# Editing an antibody against an acyl carrier protein

The starting design is an antibody Fv that rests loops from both its heavy chain (HC) and light chain (LC) against an acyl carrier protein from Tsukamurella. Every structure and binding effect here is computed, not measured.

Target: MEESIREIVARHGRLTRAISEVAGGDDLYSLGLTSHAAVNVMLAIEDRFAIEFPDSDMSKNTFGTMDSIVATVHRLAG

Starting design: VH: QVQLVQSGAEVKKPGASVKVSCKASGYTFTSYSIHWVRQAPGQRLEWMGWINPGSGSTRYSQKFQDRVTITRDTSTTTAYMELSSLRSEDTAVYYCALARNGIIAEILDIWGQGTMVTVSS VL: DIVMTQSPDSLAVSLGERATINCKSSQSLFFKYRNINALAWYQQKPGQPPNLLIYWGSTRASGVPDRFSGSGSGTDFTLTISSLQAEDVAVYYCHQSLDEPLTFGGGTKVEIK

Predicted structure:
């Protein structure tokens, strides 16, 4: 699960650092994530895992770190 | 009920700094972003930036990037905005506002009462 | 930066009559992934914070009277007060939240004629 999400973030997130160098707690917005890129990551995750993010999870908090994305997807896919 | 309560009015001299607090209650503090918006007398509202209280992530308006720092303390459910190198044109009411919906097209539906900051020599 | 231009700057309307406020953005505010416009309307009375009236172009916020309506799309938006009441005397702002920096219109002061 996390490996697939990291691939999606690498592809859509437009980060200033290689995804292999991003720790789970690193602030993705400081690494170049924009709100528009976060939406693209969300849509790719929805497609990849056949899930829908509810409005309560469509927040900047959800996409702030790899850990928060993975935890949210795990909860929604579970 | 959701509420944002700000610190009291401040009078500052040019070159000083000000730190305004925004105490949140009635919701899970780490769930939504807090935005800072100011309004000079008789002028339009001007967005300064946001903080994600969960991660501590911030984004700043380029106009303020060099002088503004937005922080939070999750143990006291309080956000802070600090503006340095104050000038007379920084005289304004400073608001915090809660962004409860979305990544884009967020809605600023709950606002603090405002904090008047006066910068005069 | 997305520039928000309001007209008129001020408006005097008789009680019970229609008030119409226009807002134009320098870029389309349509967010295609949610099929919404990233446009909100705020009311602000002296000494008070802004109060949300309309979001996503046309959705009325909870507790806002039916006389307030938002319309338009893309770059051209309108706030309508169908029957002006005394408590509607305020400054009204449009606001875009599509792209950073988030920006506000210059405001429209509504008064009783």
């Amino acid at each position: 699960m996390e490996e697939s999400i990291r691939e999606i973030v690498a592809r859509h997130g437009r980060l200033t650092r290689a995804i292999s160098e991003v720790a789970g707690g690193d602030d993705l917005y400081s690494l170049g994530l924009t709100s528009h890129a976060a939406v693209n990551v969300m849509l790719a995750i929805e497609d990849r895992f056949a899930i829908e993010f509810p409005d309560s999870d469509m927040s900047k908090n959800t996409f702030g770190t790899m850990d928060s994305i993975v935890a949210t997807v795990h909860r929604l896919a579970g | 009920q959701v509420q944002l309560v700000q610190s009291g009015a401040e009078v500052k001299k040019p070159g000083a700094s000000v730190k305004v607090s925004c105490k949140a209650s009635g919701y899970t503090f780490t769930s939504y972003s807090i935005h800072w918006v100011r309004q000079a007398p008789g002028q339009r509202l001007e967005w300064m930036g946001w903080i994600n209280p969960g991660s501590g992530s911030t984004r700043y308006s380029q106009k303020f990037q060099d002088r503004v720092t937005i922080t939070r303390d999750t143990s006291t459910t309080t956000a802070y905005m600090e503006l340095s190198s104050l000038r007379s044109e920084d005289t304004a009411v400073y608001y915090c506002a809660l962004a409860r919906n979305g990544i884009i097209a967020e809605i600023l539906d709950i606002w603090g009462q405002g904090t008047m900051v006066t910068v005069s020599s | 930066d997305i520039v928000m231009t309001q007209s008129p700057d001020s408006l005097a309307v008789s009680l019970g009559e229609r008030a119409t406020i226009n807002c134009k953005s320098s870029q389309s505010l349509f967010f295609k992934y949610r099929n919404i416009n990233a446009l909100a309307w705020y009311q602000q009375k002296p000494g008070q914070p802004p109060n949300l009236l309309i979001y996503w172009g046309s959705t009325r916020a909870s507790g806002v009277p039916d006389r307030f309506s938002g319309s338009g799309s893309g770059t051209d938006f309108t706030l309508t007060i169908s029957s002006l009441q005394a408590e509607d005397v305020a400054v009204y702002y449009c606001h875009q939240s599509l792209d950073e920096p988030l920006t506000f219109g210059g405001g429209t002061k509504v008064e009783i004629k």

Numbering is sequential along each chain, and residues without an HC or LC label belong to the target. HC Ile103 sits among Ala38, Val39, Met58 and Phe63, while HC Trp50 and HC Glu106 meet Lys60. The light chain touches the helix bearing His36, Val39 and Leu43.

## The Lys60 region and its surroundings

The first mutant combines HC N52D and HC I103K. HC Asn52 hydrogen-bonds to Asn61 and the Lys60 backbone, and HC Ile103 occupies the hydrophobic patch around Met58. With both engineered in, the target is predicted to find the antibody a looser partner. No reliable pose emerges. Burying a lysine could be costly, but the two edits cannot be separated here.

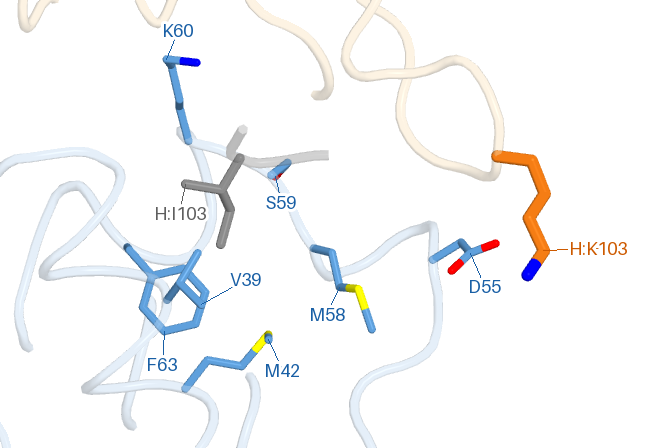
HC I103K overlaid on the earlier pose near Val39, Met58 and Phe63, with the old side chain gray, the new one orange and target residues blue. In every panel, a dashed line is a polar contact in that particular model; the description keeps to bonds found in a majority of the models.

HC I103S alone shrinks that same isoleucine to a small polar residue. One would expect this mutant to bind far more weakly than the incumbent, the best design so far. Its placement is uncertain, but lost hydrophobic contact is the likely cause.

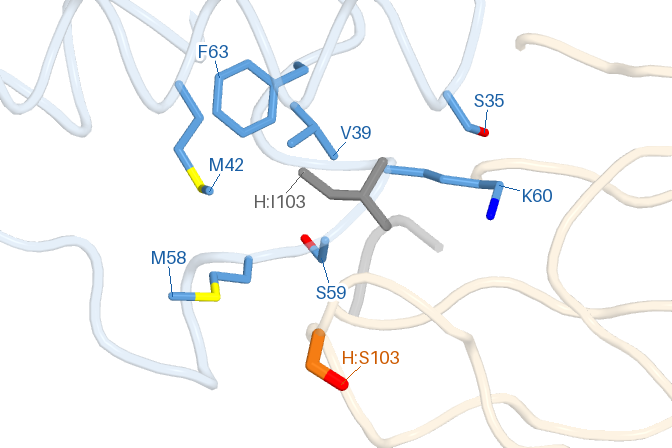
HC I103S overlaid on the earlier pose, with Val39, Met58 and Phe63.

HC Y32E replaces a tyrosine with no stable target contact. Predicted binding comes out about equal to the incumbent's. The glutamate finds no steady partner either, which may explain the indifference, although HC Ser57 slips off Tyr29. The starting design stays.

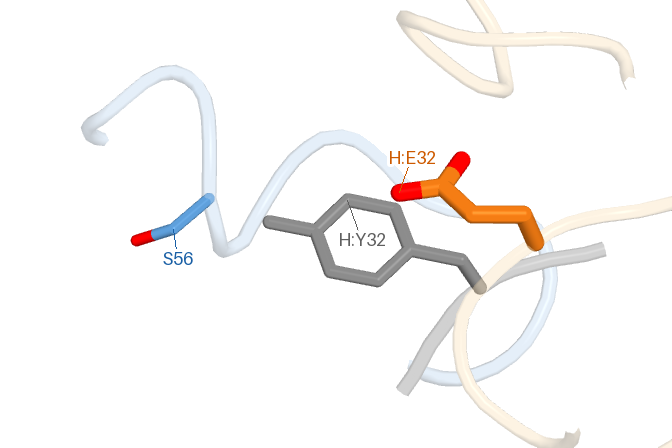
HC Y32E shown with Ser56.

HC W50F and LC Y33F trim two aromatics, the first lying against Tyr29 and Lys60, the second against Leu43. The target is expected to find this version a looser partner. Without a dependable pose, the contacts cannot say whether the smaller ring or the missing hydroxyl matters.

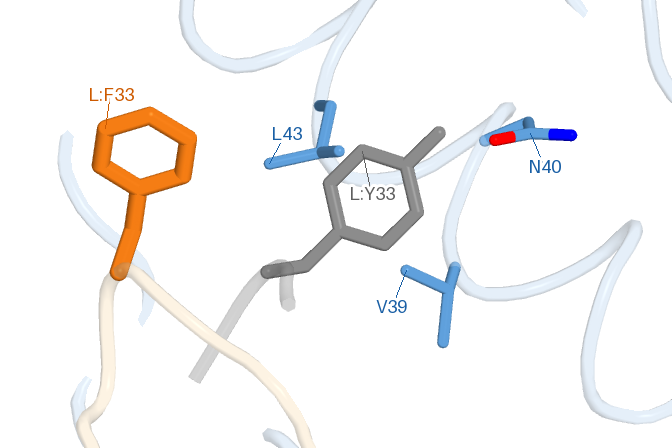
LC Y33F overlaid on the earlier pose, near Val39, Asn40 and Leu43.

## Polar contacts from Leu33 to Asn61

HC N52D returns, now with HC R59K. The asparagine hydrogen-bonds to Lys60 and Asn61, while the arginine only grazes Leu33 and Thr34. One would expect this mutant to bind more tightly, and it becomes the incumbent.

HC Asp52 still lies against Lys60 and Asn61, without the hydrogen bonds, and HC Lys59 bonds to the Leu33 backbone. Farther away, LC Asp99 gains a salt bridge to Arg14 and a hydrogen bond to Thr34, and LC Tyr33 reaches Met42, while HC Thr30 releases Asn61 and HC Ser57 leaves Tyr29. The benefit may come from this broader resettling, and neither edit can claim it alone.

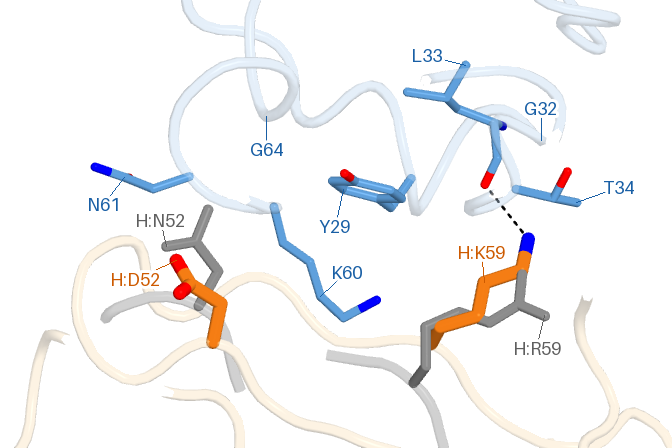
HC N52D and HC R59K with Leu33, Thr34, Lys60 and Asn61.

HC S33D puts an acid where a serine touches Lys60. Computed binding comes out far weaker, with no settled pose. An acid beside a lysine looks attractive, but there may be too little room or water for it, especially as HC Glu106 already pairs with Lys60.

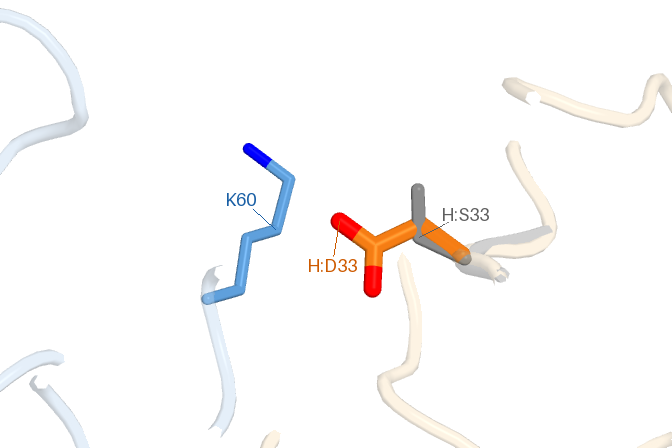
HC S33D overlaid on the earlier pose beside Lys60.

LC D99E lengthens the aspartate that links Arg14, Thr34 and the His36 backbone. The target is predicted to find this a looser partner. Glutamate touches and hydrogen-bonds to His36 but loses the other links, suggesting that the position of the charge matters.

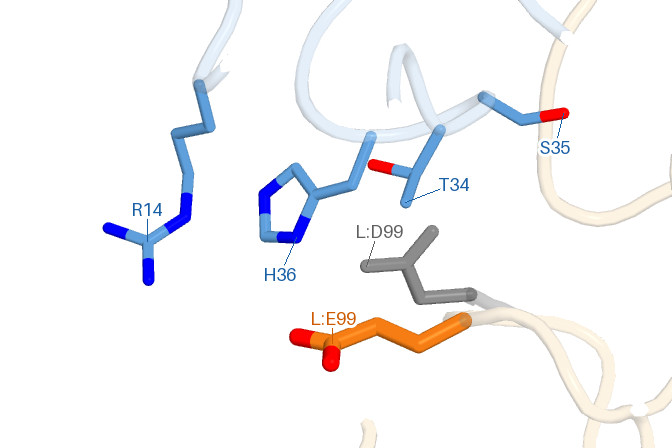
LC D99E with Arg14, Thr34, Ser35 and His36.

## Along Met58, Ser59 and Lys60

HC D52L replaces the aspartate resting on Lys60 and Asn61. One would expect tighter binding, and the edit is carried forward. Leucine keeps both neighbors, although HC Ser33 leaves Lys60 and the LC Asp99 bridge to Arg14 drops out. A site used only for packing plausibly favors a side chain that sheds water easily.

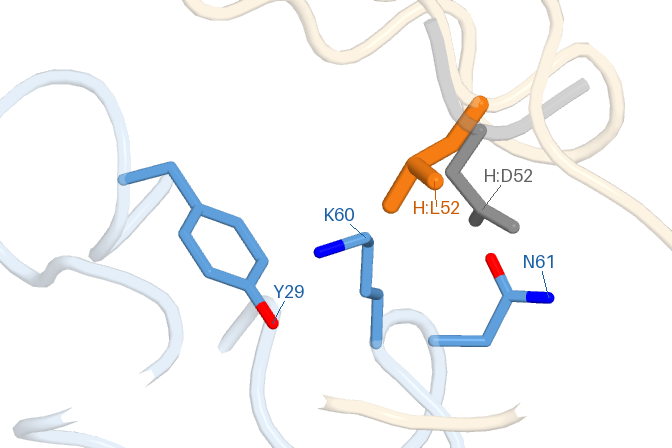
HC D52L with Tyr29, Lys60 and Asn61.

HC G102T adds a side chain to a glycine that, in the incumbent, only brushes Met58, Ser59 and Lys60. Predicted binding comes out far stronger, making this the new incumbent.

Threonine hydrogen-bonds to the Met58 backbone, and HC Asn101 gains bonds to Asn61 and the Lys60 backbone. HC Ile103 gains a backbone bond with Met58, giving up one to Lys60 and its contacts with Ser35 and Ser59. Replacing flexible glycine probably helps hold the loop in a shape that matches this stretch of target.

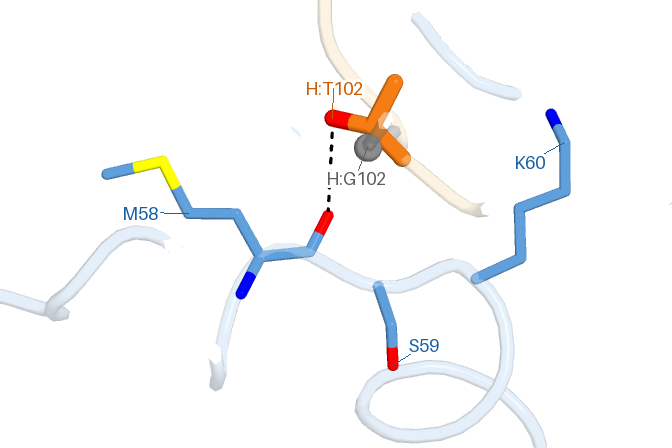
HC G102T with Met58, Ser59 and Lys60.

## Around Thr34 and Asn61

HC T58S comes with LC D99R. The threonine hardly reaches Tyr29, whereas the aspartate bonds to Thr34 and the Ser35 and His36 backbone, and again pairs with Arg14. The target is expected to find this mutant a far looser partner. HC Ser58 makes no lasting contact, and LC Arg99 keeps only His36. Contacts with Tyr29 and Ser35 also fall away elsewhere. Charge reversal near Arg14 is the likelier culprit, though it is not tested alone.

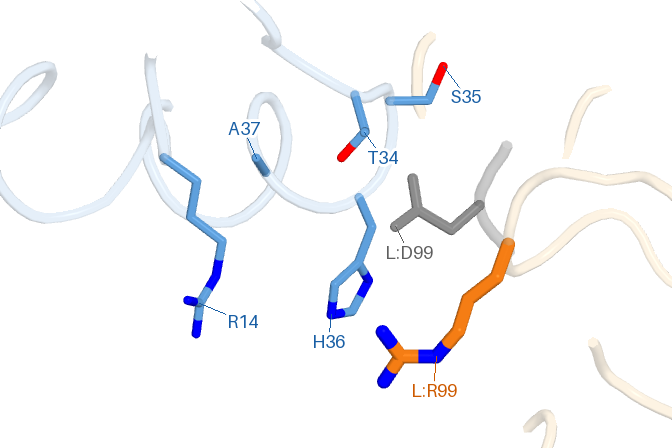
LC D99R with Arg14, Thr34, Ser35 and His36.

HC N101E changes the asparagine that touches Ser59 and bonds to Lys60 and Asn61. One would expect it to bind about as tightly as the incumbent, which stays. Glutamate preserves those bonds and adds one to Ser59, perhaps just repaying the cost of partly burying a charge.

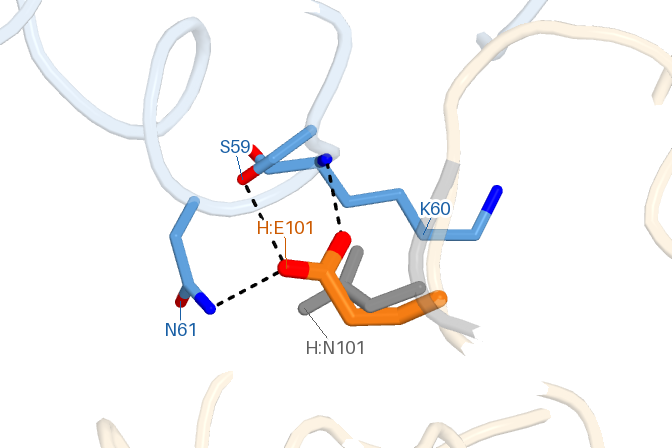
HC N101E with Ser59, Lys60 and Asn61.

HC K59W swaps out a lysine now bonded to the backbones of Tyr29 and Leu33. Modelled binding comes out about equal, and the lysine is kept. Tryptophan retains the Leu33 bond and leans on Tyr29 and Thr34, apparently an even trade of a hydrogen bond for packing.

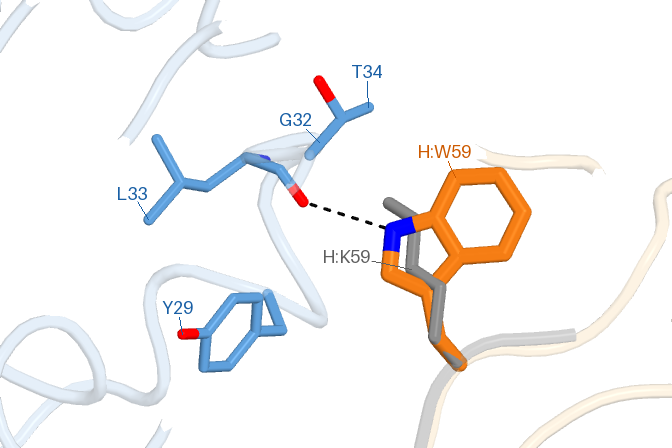
HC K59W with Tyr29, Leu33 and Thr34.

## The hydrophobic patch and its rim

HC I103S is now tried on the current incumbent, where isoleucine contacts Ala38, Val39, Met58, Lys60 and Phe63. The target is predicted to find it a looser partner. Serine bonds to the Met58 backbone but abandons Ala38, Val39 and Phe63, and HC Asn101 loses its hydrogen bonds. An extra polar bond seems a poor substitute for filling the patch.

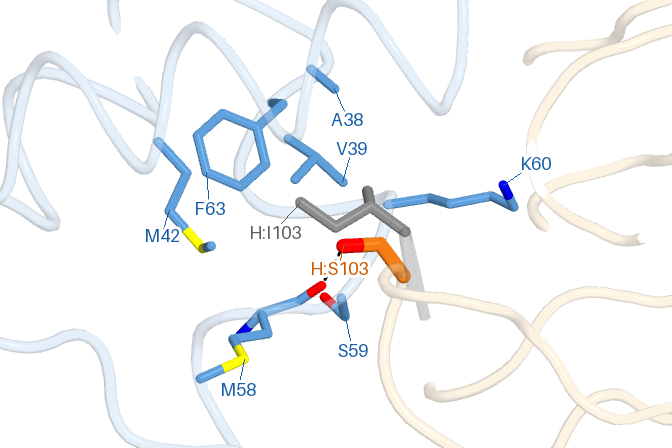
HC I103S with Ala38, Val39, Met58 and Phe63.

LC Y33S and LC R34Y replace a tyrosine on Leu43 and an arginine that pairs with Asp55 and touches Met58. One would expect about the same binding, and neither is kept. LC Ser33 scarcely reaches Leu43, while LC Tyr34 holds Met58 without the salt bridge. These rim contacts may be worth little, or the edits may offset each other.

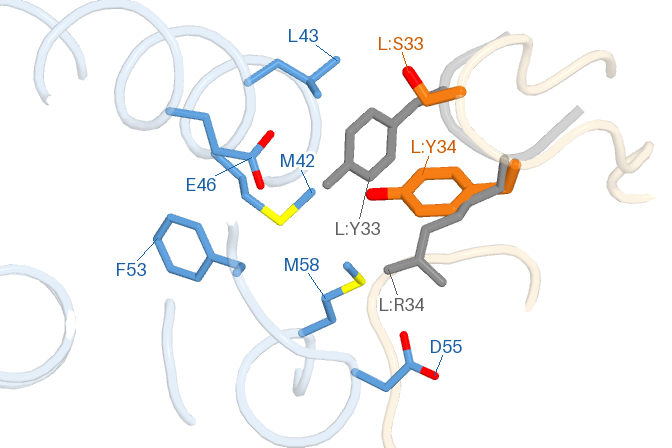
LC Y33S and LC R34Y with Leu43, Asp55 and Met58.

HC I103E puts an acid in place of the isoleucine against Val39, Met58 and Phe63. Predicted binding comes out far weaker. Glutamate loses that packing and lies near Asp55, and HC Asn101 again loses its bonds. Repulsion between like charges probably compounds the loss of hydrophobic contact.

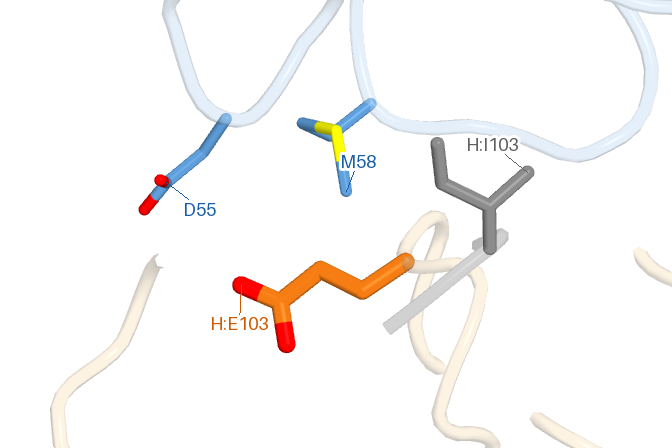
HC I103E near Asp55 and Met58, with the old binder overlaid on the new pose.

## The Asp27 and His36 edges

HC S57F and LC L98Y replace a serine bonded to Asp27 and a leucine against His36. The target is expected to find an essentially unchanged partner, so the incumbent stands. Phenylalanine spreads over Asp27, Gly64 and Thr65, and tyrosine adds a hydrogen bond to His36. These gains may merely balance the lost Asp27 bond.

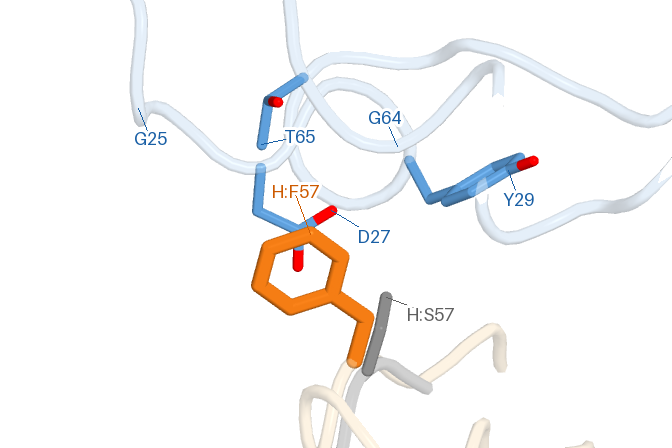
HC S57F with Asp27, Gly64 and Thr65.

LC D99M removes the carboxylate that ties together Arg14, Thr34, Ser35 and His36. One would expect weaker binding than the incumbent's. Methionine only rests against His36, and LC Glu100 loses a salt bridge to Lys60. As with the other replacements here, losing aspartate's polar network is the likely reason.

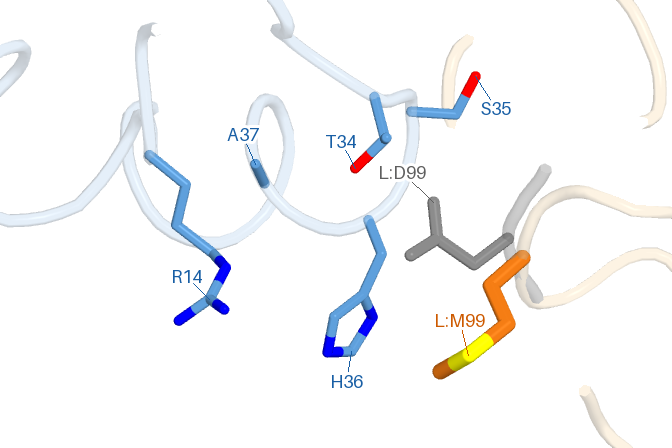
LC D99M with Arg14, Thr34, Ser35 and His36.

## The whole interface

The best design carries HC N52L, HC R59K and HC G102T, and is predicted to bind far more tightly than the start, with a confidently modelled interface.

Final design: VH: QVQLVQSGAEVKKPGASVKVSCKASGYTFTSYSIHWVRQAPGQRLEWMGWILPGSGSTKYSQKFQDRVTITRDTSTTTAYMELSSLRSEDTAVYYCALARNTIIAEILDIWGQGTMVTVSS VL: DIVMTQSPDSLAVSLGERATINCKSSQSLFFKYRNINALAWYQQKPGQPPNLLIYWGSTRASGVPDRFSGSGSGTDFTLTISSLQAEDVAVYYCHQSLDEPLTFGGGTKVEIK

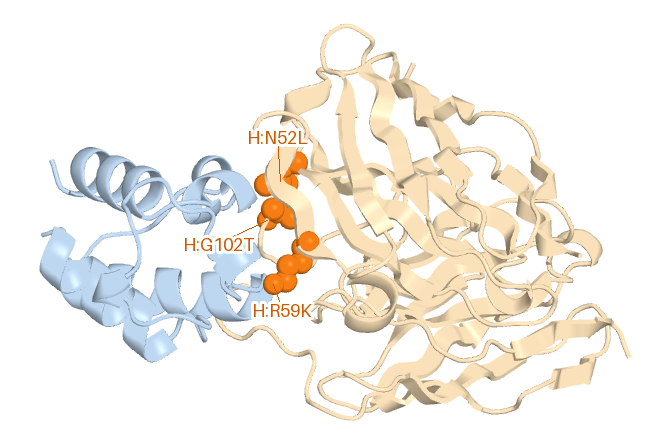
The final complex, with the target pale blue, the binder pale orange and side chains that differ from the start as orange spheres.

The predictions favor a hydrophobic anchor flanked by well-placed polar groups. That means isoleucine at HC 103 against Ala38, Val39, Met58 and Phe63, threonine at HC 102 to bond with the Met58 backbone, and leucine over aspartate at HC 52. At LC 99 they favor a short acid facing Arg14 and Thr34.

There is more latitude at HC 59, where lysine and tryptophan both reach the Leu33 backbone, and at HC 101, where asparagine and glutamate both bond to Lys60 and Asn61. The predictions argue against small polar or charged residues at HC 103, aspartate at HC 33, longer side chains at LC 99, and the pairing of HC W50F with LC Y33F.